Tuning a minibinder against a rhodanese-like protein

The target was a rhodanese-like domain-containing protein from Dasania marina, and the sequence used may represent just one domain of it.

Target sequence: MKYPHVVSSVTPVQAKTLINSHDYSYLDVRTREEFSEGNVGGSVNIPLYFSIAIEEQLNNDFIADVAGVFERDSLIVVACKSGARSLAACELMLNAGFSGVVNMRGGFFGLRCDKTGAVIDKGWLDYYL

Starting binder, 63 residues: MNLKLKKFLKENMKGKLLPDETIELFETYLEDHGLSAEEFIELAEKDFKEGKKIFRKFWKIYI

The target site had a helical part, contributing Ala84, Arg85, Leu87, Ala88, Glu91 and Leu92. Around it lay loop residues from Leu48 to Leu58, along with Lys81, Ser82, Arg105 and the stretch from Leu111 to Lys115. All structures and binding outcomes here were computational estimates, and none was measured.

Every mutation was made in the binder. Each trial was compared with the baseline, meaning the best design up to that point.

Trial 1. The first pair was p.Leu17Met and p.Trp59Thr. The binder's loop residue Leu17 had nestled against target Leu48, Leu58, Ala88 and Leu92, with a backbone hydrogen bond to Tyr49. Binder Trp59, in helix 4, had rested on that same tyrosine. The pair was predicted to be very harmful, leaving no reliable pose. Methionine is more flexible than leucine and threonine much smaller than tryptophan, so either could have loosened the hydrophobic packing.

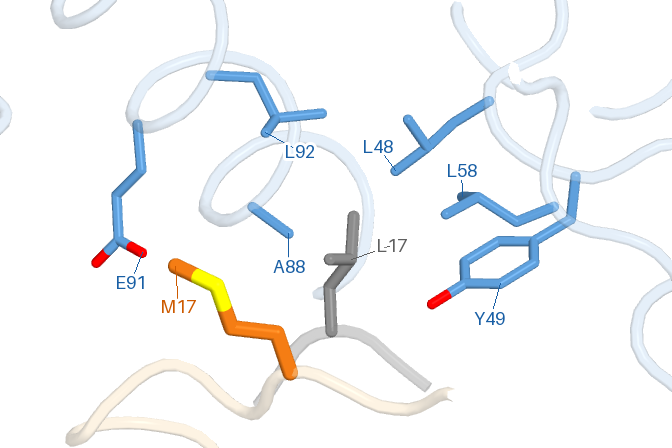
The p.Leu17Met variant laid onto the earlier pose near target Leu48, Tyr49, Leu58, Ala88 and Leu92, with the old side chain gray, the new one orange and target residues blue. Throughout, dashed lines are the polar contacts of just the one model drawn; the text follows the consensus of the predictions, so the two can differ.

Trial 2. Next came p.Leu25Lys, in helix 2, and p.Arg56Leu, in helix 4. The leucine had touched target Leu111, and the arginine had formed a salt bridge with target Glu55. This variant ranked far worse and could not be placed with confidence. Putting a charge on a nonpolar contact and removing one from an ion pair were both plausible causes.

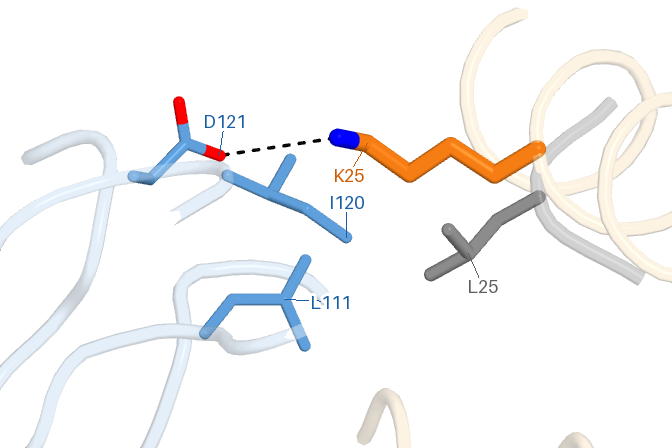
The p.Leu25Lys mutation beside target Leu111, Ile120 and Asp121.

Trial 3. Here p.Leu17Glu altered the leucine in the target's hydrophobic patch, while p.Ile63Val shortened the binder's last residue, which had lain against target Ala84 and Arg85. The predicted harm was large, and no dependable pose emerged. Burying a carboxylate among leucines is costly, making glutamate the likelier culprit, although this trial did not separate the two.

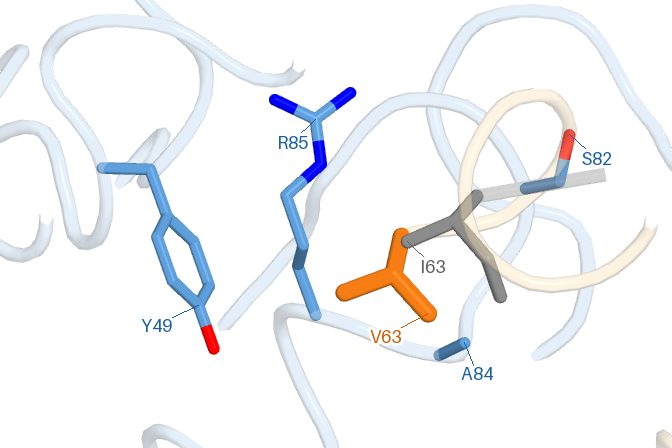
The p.Ile63Val mutation near target Tyr49, Ser82, Ala84 and Arg85.

Trial 4. A single mutation, p.Lys16Tyr, replaced a loop lysine that had only grazed target Tyr49, Glu55 and Glu56. It was predicted to be helpful and entered the baseline. The tyrosine itself merely brushed target Tyr49 and Glu55, so its own contacts did not explain the gain. The benefit may have been indirect: binder Lys52 gained a salt bridge with target Glu55, and binder Arg56 a hydrogen bond to the backbone of target Ala53.

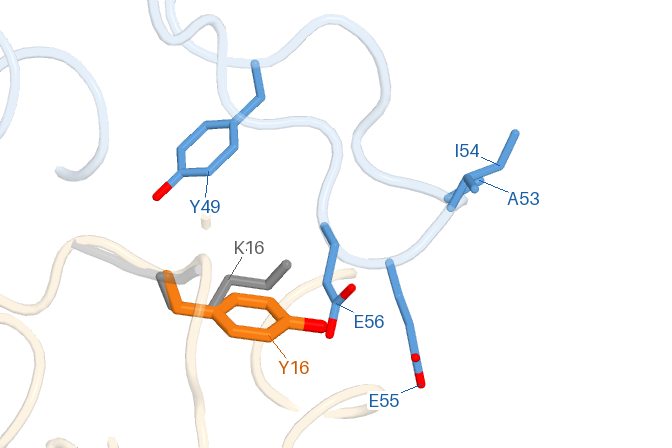
The p.Lys16Tyr mutation near target Tyr49, Ala53, Glu55 and Glu56.

Trial 5. Two loop positions changed through p.Gly15Leu and p.Pro19Ala. The glycine had skimmed target Tyr49 and Leu58, while the proline had sat on Leu87, Ala88 and Glu91. The design ranked far worse. Although the new leucine reached target Glu55, the alanine kept only Leu87, and binder Leu17 lost target Leu48, Ala88 and its hydrogen bond to Tyr49. Glycine permits unusual backbone angles and proline restricts them, so either replacement may have reshaped the loop presenting Leu17.

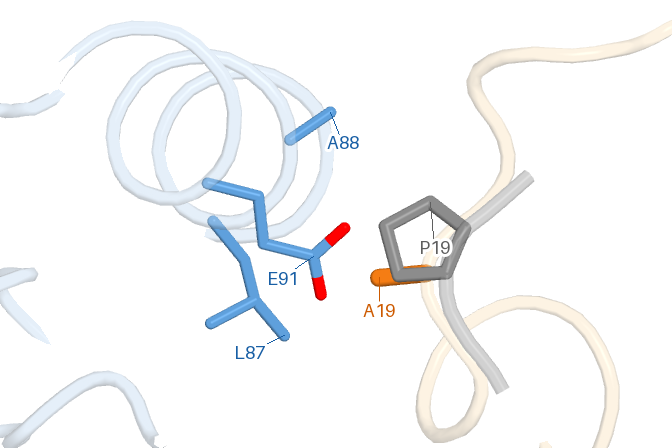
The p.Pro19Ala mutation against target Leu87, Ala88 and Glu91.

Trial 6. With p.Ile63Asp, an acid replaced the terminal isoleucine that had contacted target Ala84 and Arg85. It was predicted to be harmful. Aspartate kept the backbone hydrogen bond to Arg85 and paired with target Lys81, but gave up the packing and came close to the like-charged target Glu56. Binder Tyr62 also lost its backbone bond to target Ser82. Despite some new contacts elsewhere, the position seemed better served by a nonpolar side chain.

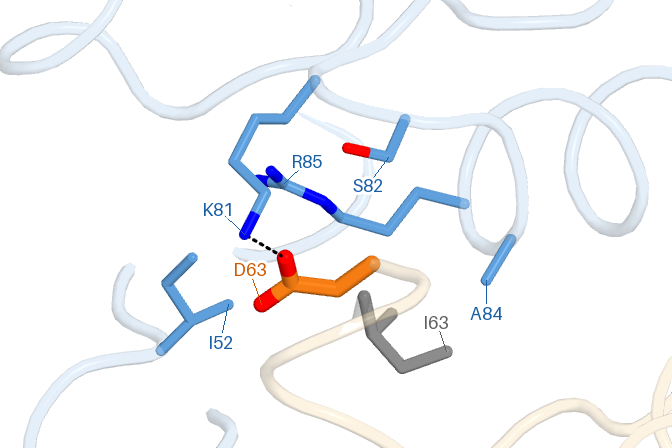
The p.Ile63Asp mutation near target Lys81, Ser82, Ala84 and Arg85.

Trial 7. Both p.Trp59Lys and p.Tyr62Ile removed rings from helix 4. The tryptophan had covered target Tyr49. The tyrosine had pressed against target Leu111, Cys113 and Asp114, hydrogen bonding to the side chain and backbone of Asp114 and, through its own backbone, to Ser82. The variant ranked far worse, with no trustworthy pose. Neither replacement offered a flat aromatic face, and isoleucine had no hydroxyl, so both may have contributed.

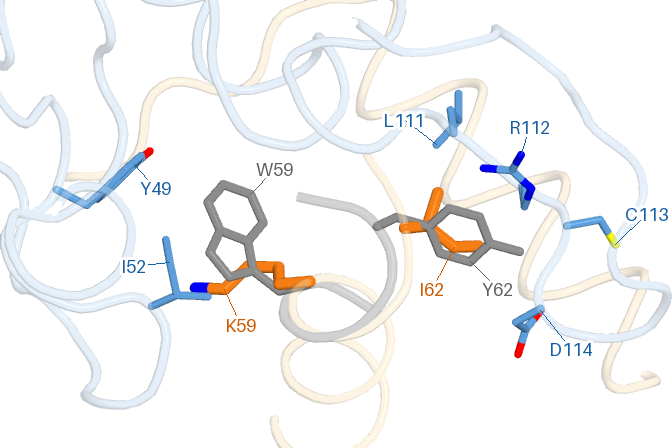
The p.Tyr62Ile and p.Trp59Lys variant laid onto the earlier pose near target Tyr49, Ile52 and Leu111 to Asp114.

Trial 8. This trial combined p.Tyr16Arg with p.Asp32Glu. The tyrosine had lightly touched target Tyr49 and Glu55, and the aspartate, in helix 2, had sat near another negative charge, target Asp114. Together they were predicted to be very harmful, and the binder's placement became uncertain. Arginine restored a positive charge where tyrosine had outperformed lysine, while glutamate lengthened an acid beside an acid. These modest contacts did not account for so large a drop.

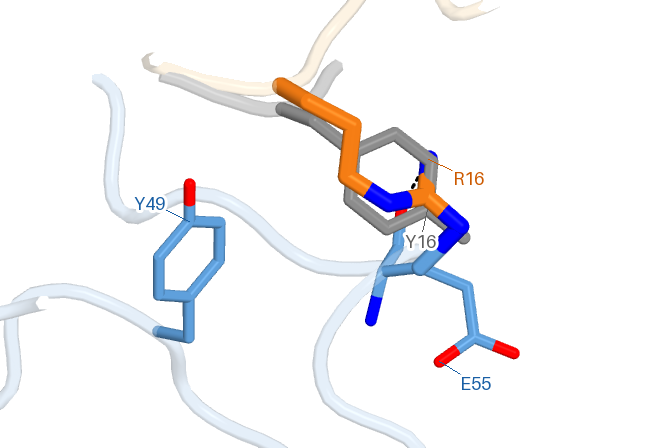
The p.Tyr16Arg mutation near target Tyr49 and Glu55.

Trial 9. The mutations were p.Lys14Gln, at a loop position with no lasting target contact, and p.Tyr29Lys, where a helix 2 ring had leaned on target Asp114. The result ranked far worse and lacked a credible pose. Lysine might in principle have paired with that aspartate, but the ring's packing may have mattered more. An effect of glutamine on the loop could not be excluded.

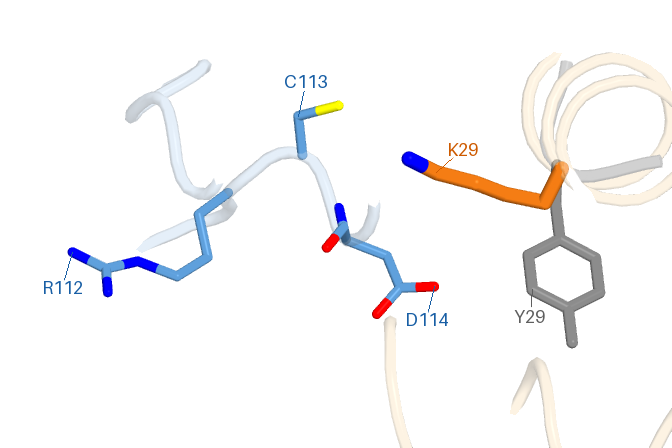
The p.Tyr29Lys mutation beside target Arg112, Cys113 and Asp114.

Trial 10. Aromatic side chains arrived with p.Gly15Trp and p.Lys60Tyr. The glycine had been just within reach of target Tyr49 and Leu58, and the lysine, in helix 4, had made a backbone hydrogen bond to target Lys81. The prediction was strongly harmful, with no settled pose. As in trial 5, bulk at binder position 15 may have distorted the loop, though both trials included a second mutation.

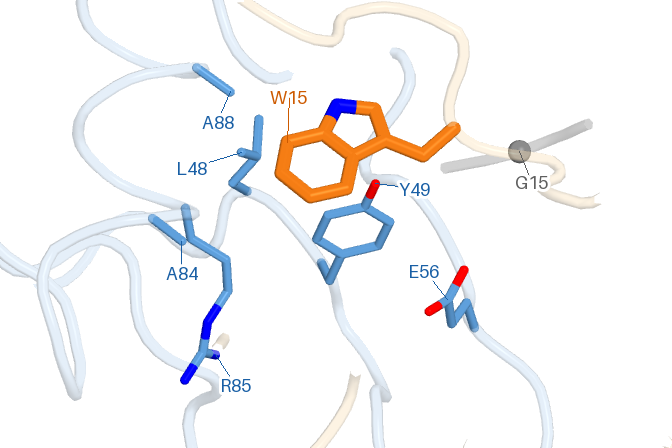
The p.Gly15Trp mutation near target Leu48, Tyr49, Glu56, Arg85 and Ala88.

Trial 11. In helix 4, p.Lys52Tyr and p.Arg56Ala replaced two basic residues. The lysine had paired with target Glu55, and the arginine had hydrogen bonded to the backbones of target Ile52 and Ala53. The design ranked worse. Neither new residue held a steady contact, suggesting that this acidic target loop was better met by long, positively charged hydrogen bond donors.

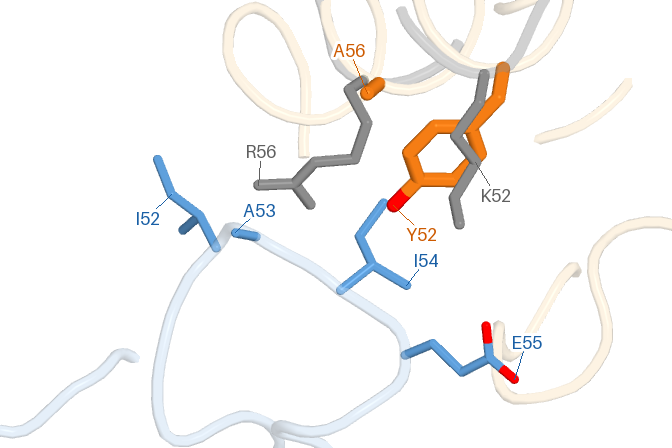
The p.Arg56Ala and p.Lys52Tyr mutations beside target Ile52, Ala53, Ile54 and Glu55.

Trial 12. The pair p.Lys60Arg and p.Tyr62Phe changed the residue whose backbone met target Lys81 and the tyrosine bonded to target Asp114. It was predicted to be very harmful, and the pose shifted. Arginine kept the backbone bond. Phenylalanine touched target Ala84 and Leu111 but lost Cys113 and Asp114, while binder Leu17, Pro19 and Tyr29 each lost some packing. The missing hydroxyl was the likeliest cause, although it was not tested alone.

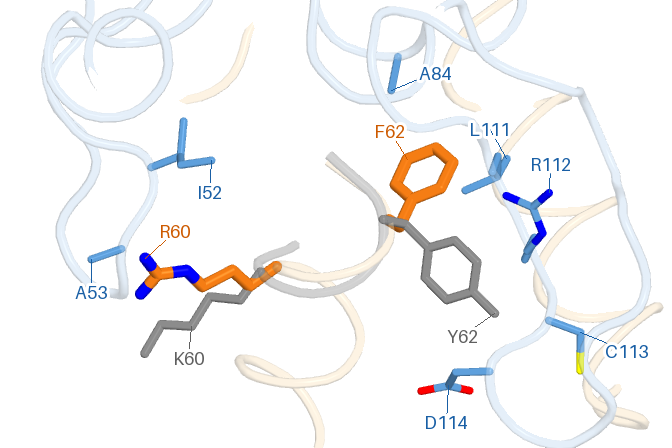
The p.Tyr62Phe and p.Lys60Arg mutations near target Ile52, Ala53, Ala84 and Leu111 to Asp114.

Trial 13. Now p.Asp32Glu was tried by itself, extending the acid near target Asp114. It ranked worse. The residue gained a backbone hydrogen bond to target Lys115, but binder His33 lost its packing there, and binder Tyr29 and Tyr62 lost packing and a hydrogen bond, respectively, with Asp114. The longer side chain probably disturbed this cluster. The drop was smaller than in trial 8, implying that p.Tyr16Arg had added harm there.

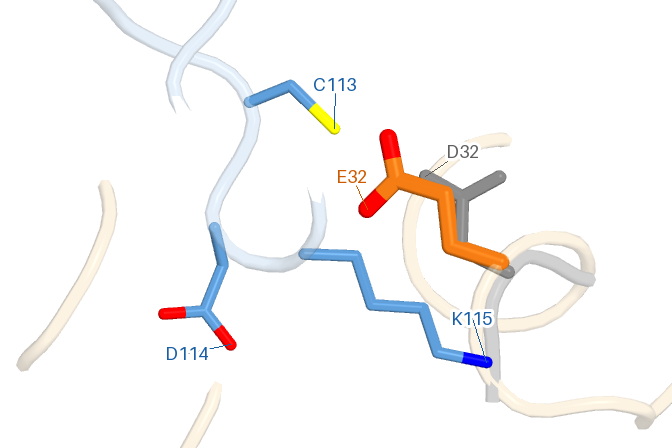
The p.Asp32Glu mutation beside target Cys113, Asp114 and Lys115.

Trial 14. Here p.Lys14Asn, at the loop position without a steady partner, accompanied p.Leu25Phe, at the contact with target Leu111. The combination was predicted to be very harmful and gave no convincing pose. Phenylalanine preserved nonpolar character but may have been too bulky. However, both trials that replaced binder Lys14 had fared badly, so its loss remained a suspect too.

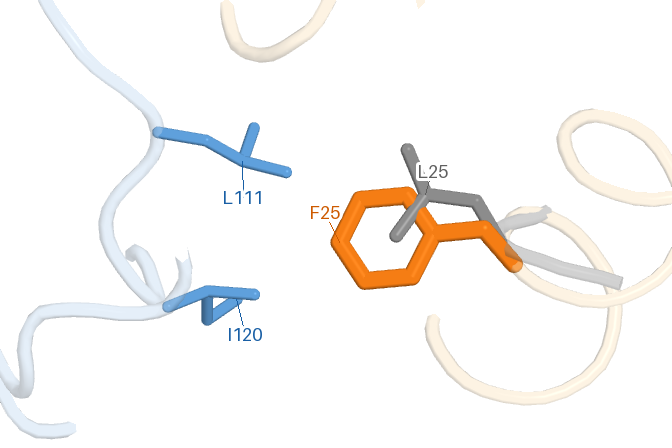
The p.Leu25Phe mutation near target Leu111 and Ile120.

Trial 15. This time p.Lys60Glu was paired with p.Ile63Val. The lysine had bonded through its backbone to target Lys81, and the isoleucine had lain on target Ala84 and Arg85. The variant ranked better, and both mutations joined the baseline. Glutamate kept the backbone bond and added packing on target Ile52, while valine preserved the isoleucine's contacts. The extra packing may have helped, but neither mutation could be credited alone. Valine's acceptability here pointed further toward p.Leu17Glu as the problem in trial 3.

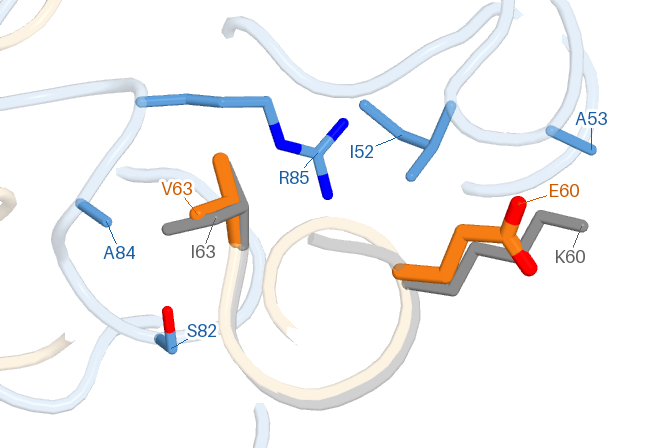
The p.Ile63Val and p.Lys60Glu mutations near target Ile52, Ala53, Ser82, Ala84 and Arg85.

Trial 16. The mutations p.Glu21Gln and p.Glu60Gly removed two acids. The first, in helix 2, had touched target Leu87 and formed a salt bridge with Arg105; the second had packed against target Ile52. The change was predicted to be harmful. Glutamine retained Leu87 without the salt bridge, and glycine kept only the backbone bond to target Lys81. Either loss could explain the decline, as could glycine's tendency to destabilize helices.

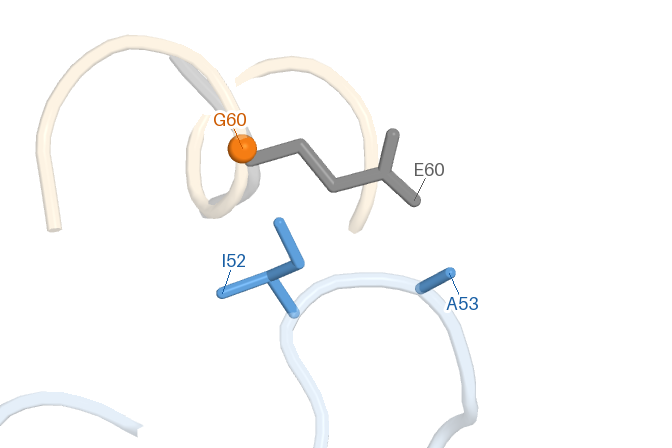
The p.Glu60Gly mutation beside target Ile52 and Ala53.

Trial 17. With p.Lys52Arg and p.Trp59Phe, the partners of target Glu55 and Tyr49 were exchanged. The pair was predicted to be harmless, ranking about level, and the baseline was kept. Arginine maintained the salt bridge and also packed against Glu55, while phenylalanine contacted target Tyr49 and Ile52. Preserving a positive charge and an aromatic ring appeared sufficient, though the added contacts brought no clear gain.

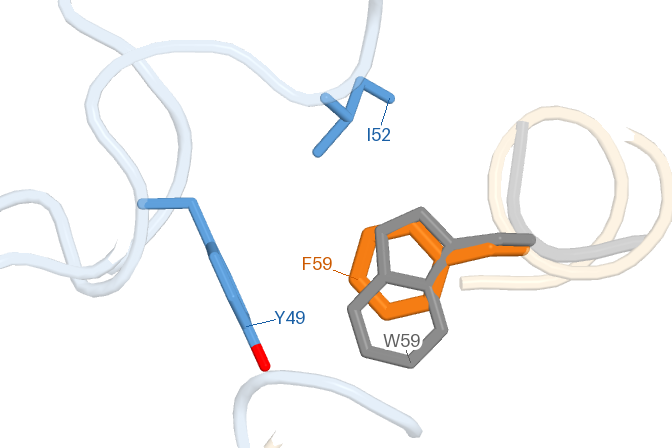
The p.Trp59Phe mutation against target Tyr49 and Ile52.

Trial 18. On its own, p.Trp59Leu put an aliphatic side chain where the ring had met target Tyr49. It ranked worse. Leucine lost that contact and only grazed target Ile52 and Lys81. Binder Lys52 also lost its salt bridge, and binder Arg56 its bond to target Ile52. Taken with the threonine, lysine and phenylalanine variants, this suggested that the position needed an aromatic ring, beyond hydrophobicity alone.

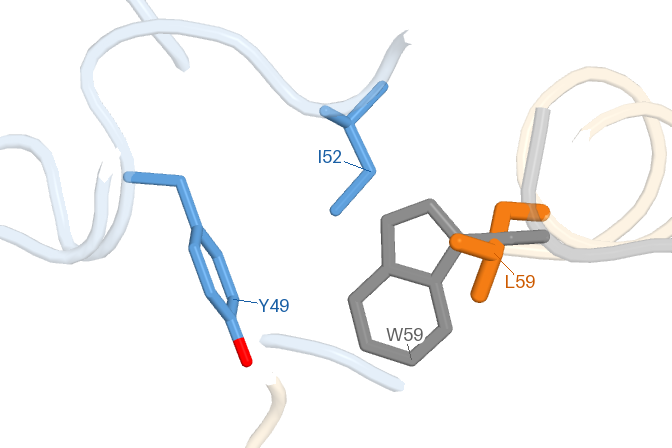
The p.Trp59Leu mutation near target Tyr49 and Ile52.

Trial 19. In helix 2, p.Leu25Ile and p.Tyr29His altered the residues resting on target Leu111 and Asp114. The design ranked far worse. Each replacement made only faint contact with the old partner, and binder His33 lost its packing on target Lys115. Isoleucine branches nearer the backbone than leucine, and histidine is shorter than tyrosine, so both may have lacked the necessary reach.

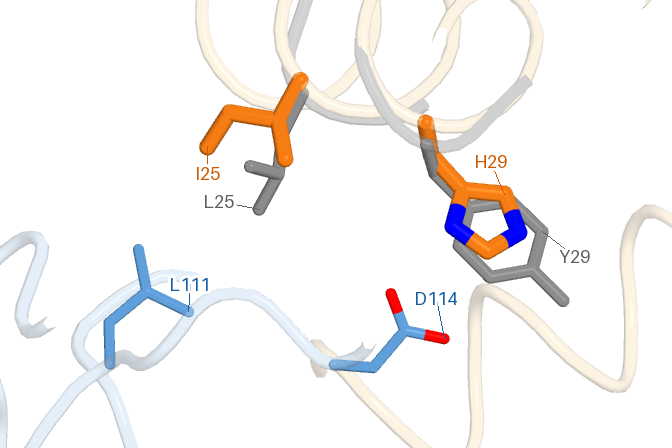
The p.Leu25Ile and p.Tyr29His mutations beside target Leu111 and Asp114.

The best design overall was that of trial 15, carrying p.Lys16Tyr, p.Lys60Glu and p.Ile63Val. It ranked far better than the starting binder, and its interface was predicted with confidence.

Final sequence: MNLKLKKFLKENMKGYLLPDETIELFETYLEDHGLSAEEFIELAEKDFKEGKKIFRKFWEIYV

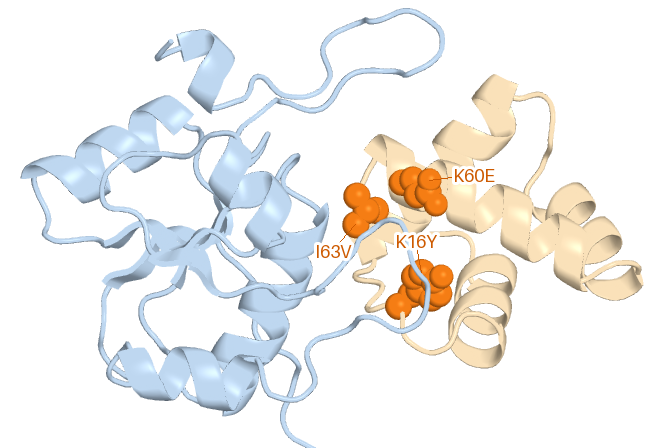
The whole final complex, with the target pale blue, the binder pale orange and the side chains that differ from the start as orange spheres.

Much of the evidence came from paired mutations, so most preferences at single positions remained inferences. On the target's hydrophobic patch and helix, the predictions favored binder Leu17 in a loop that retained Gly15 and Pro19, with tyrosine rather than a basic residue at position 16. Along the target's Leu111 to Lys115 loop, they favored Leu25, Tyr29 and a Tyr62 whose hydroxyl could reach Asp114, with His33 adding a further hydrogen bond.

Elsewhere, the predictions favored an aromatic ring at binder position 59 against target Tyr49, and basic residues at 52 and 56 facing the loop around target Glu55. They also favored glutamate at binder position 21 for target Arg105, glutamate at 60 beside target Ile52, and valine or isoleucine at 63. The binder's last residues carried backbone hydrogen bonds to target Lys81, Ser82 and Arg85 that appeared worth preserving. The changes to avoid, by these predictions, were charge on the nonpolar contacts, bulk at binder position 15, a longer acid at 32, loss of the rings at 59 and 62, and even similar-looking substitutes at 25 and 29.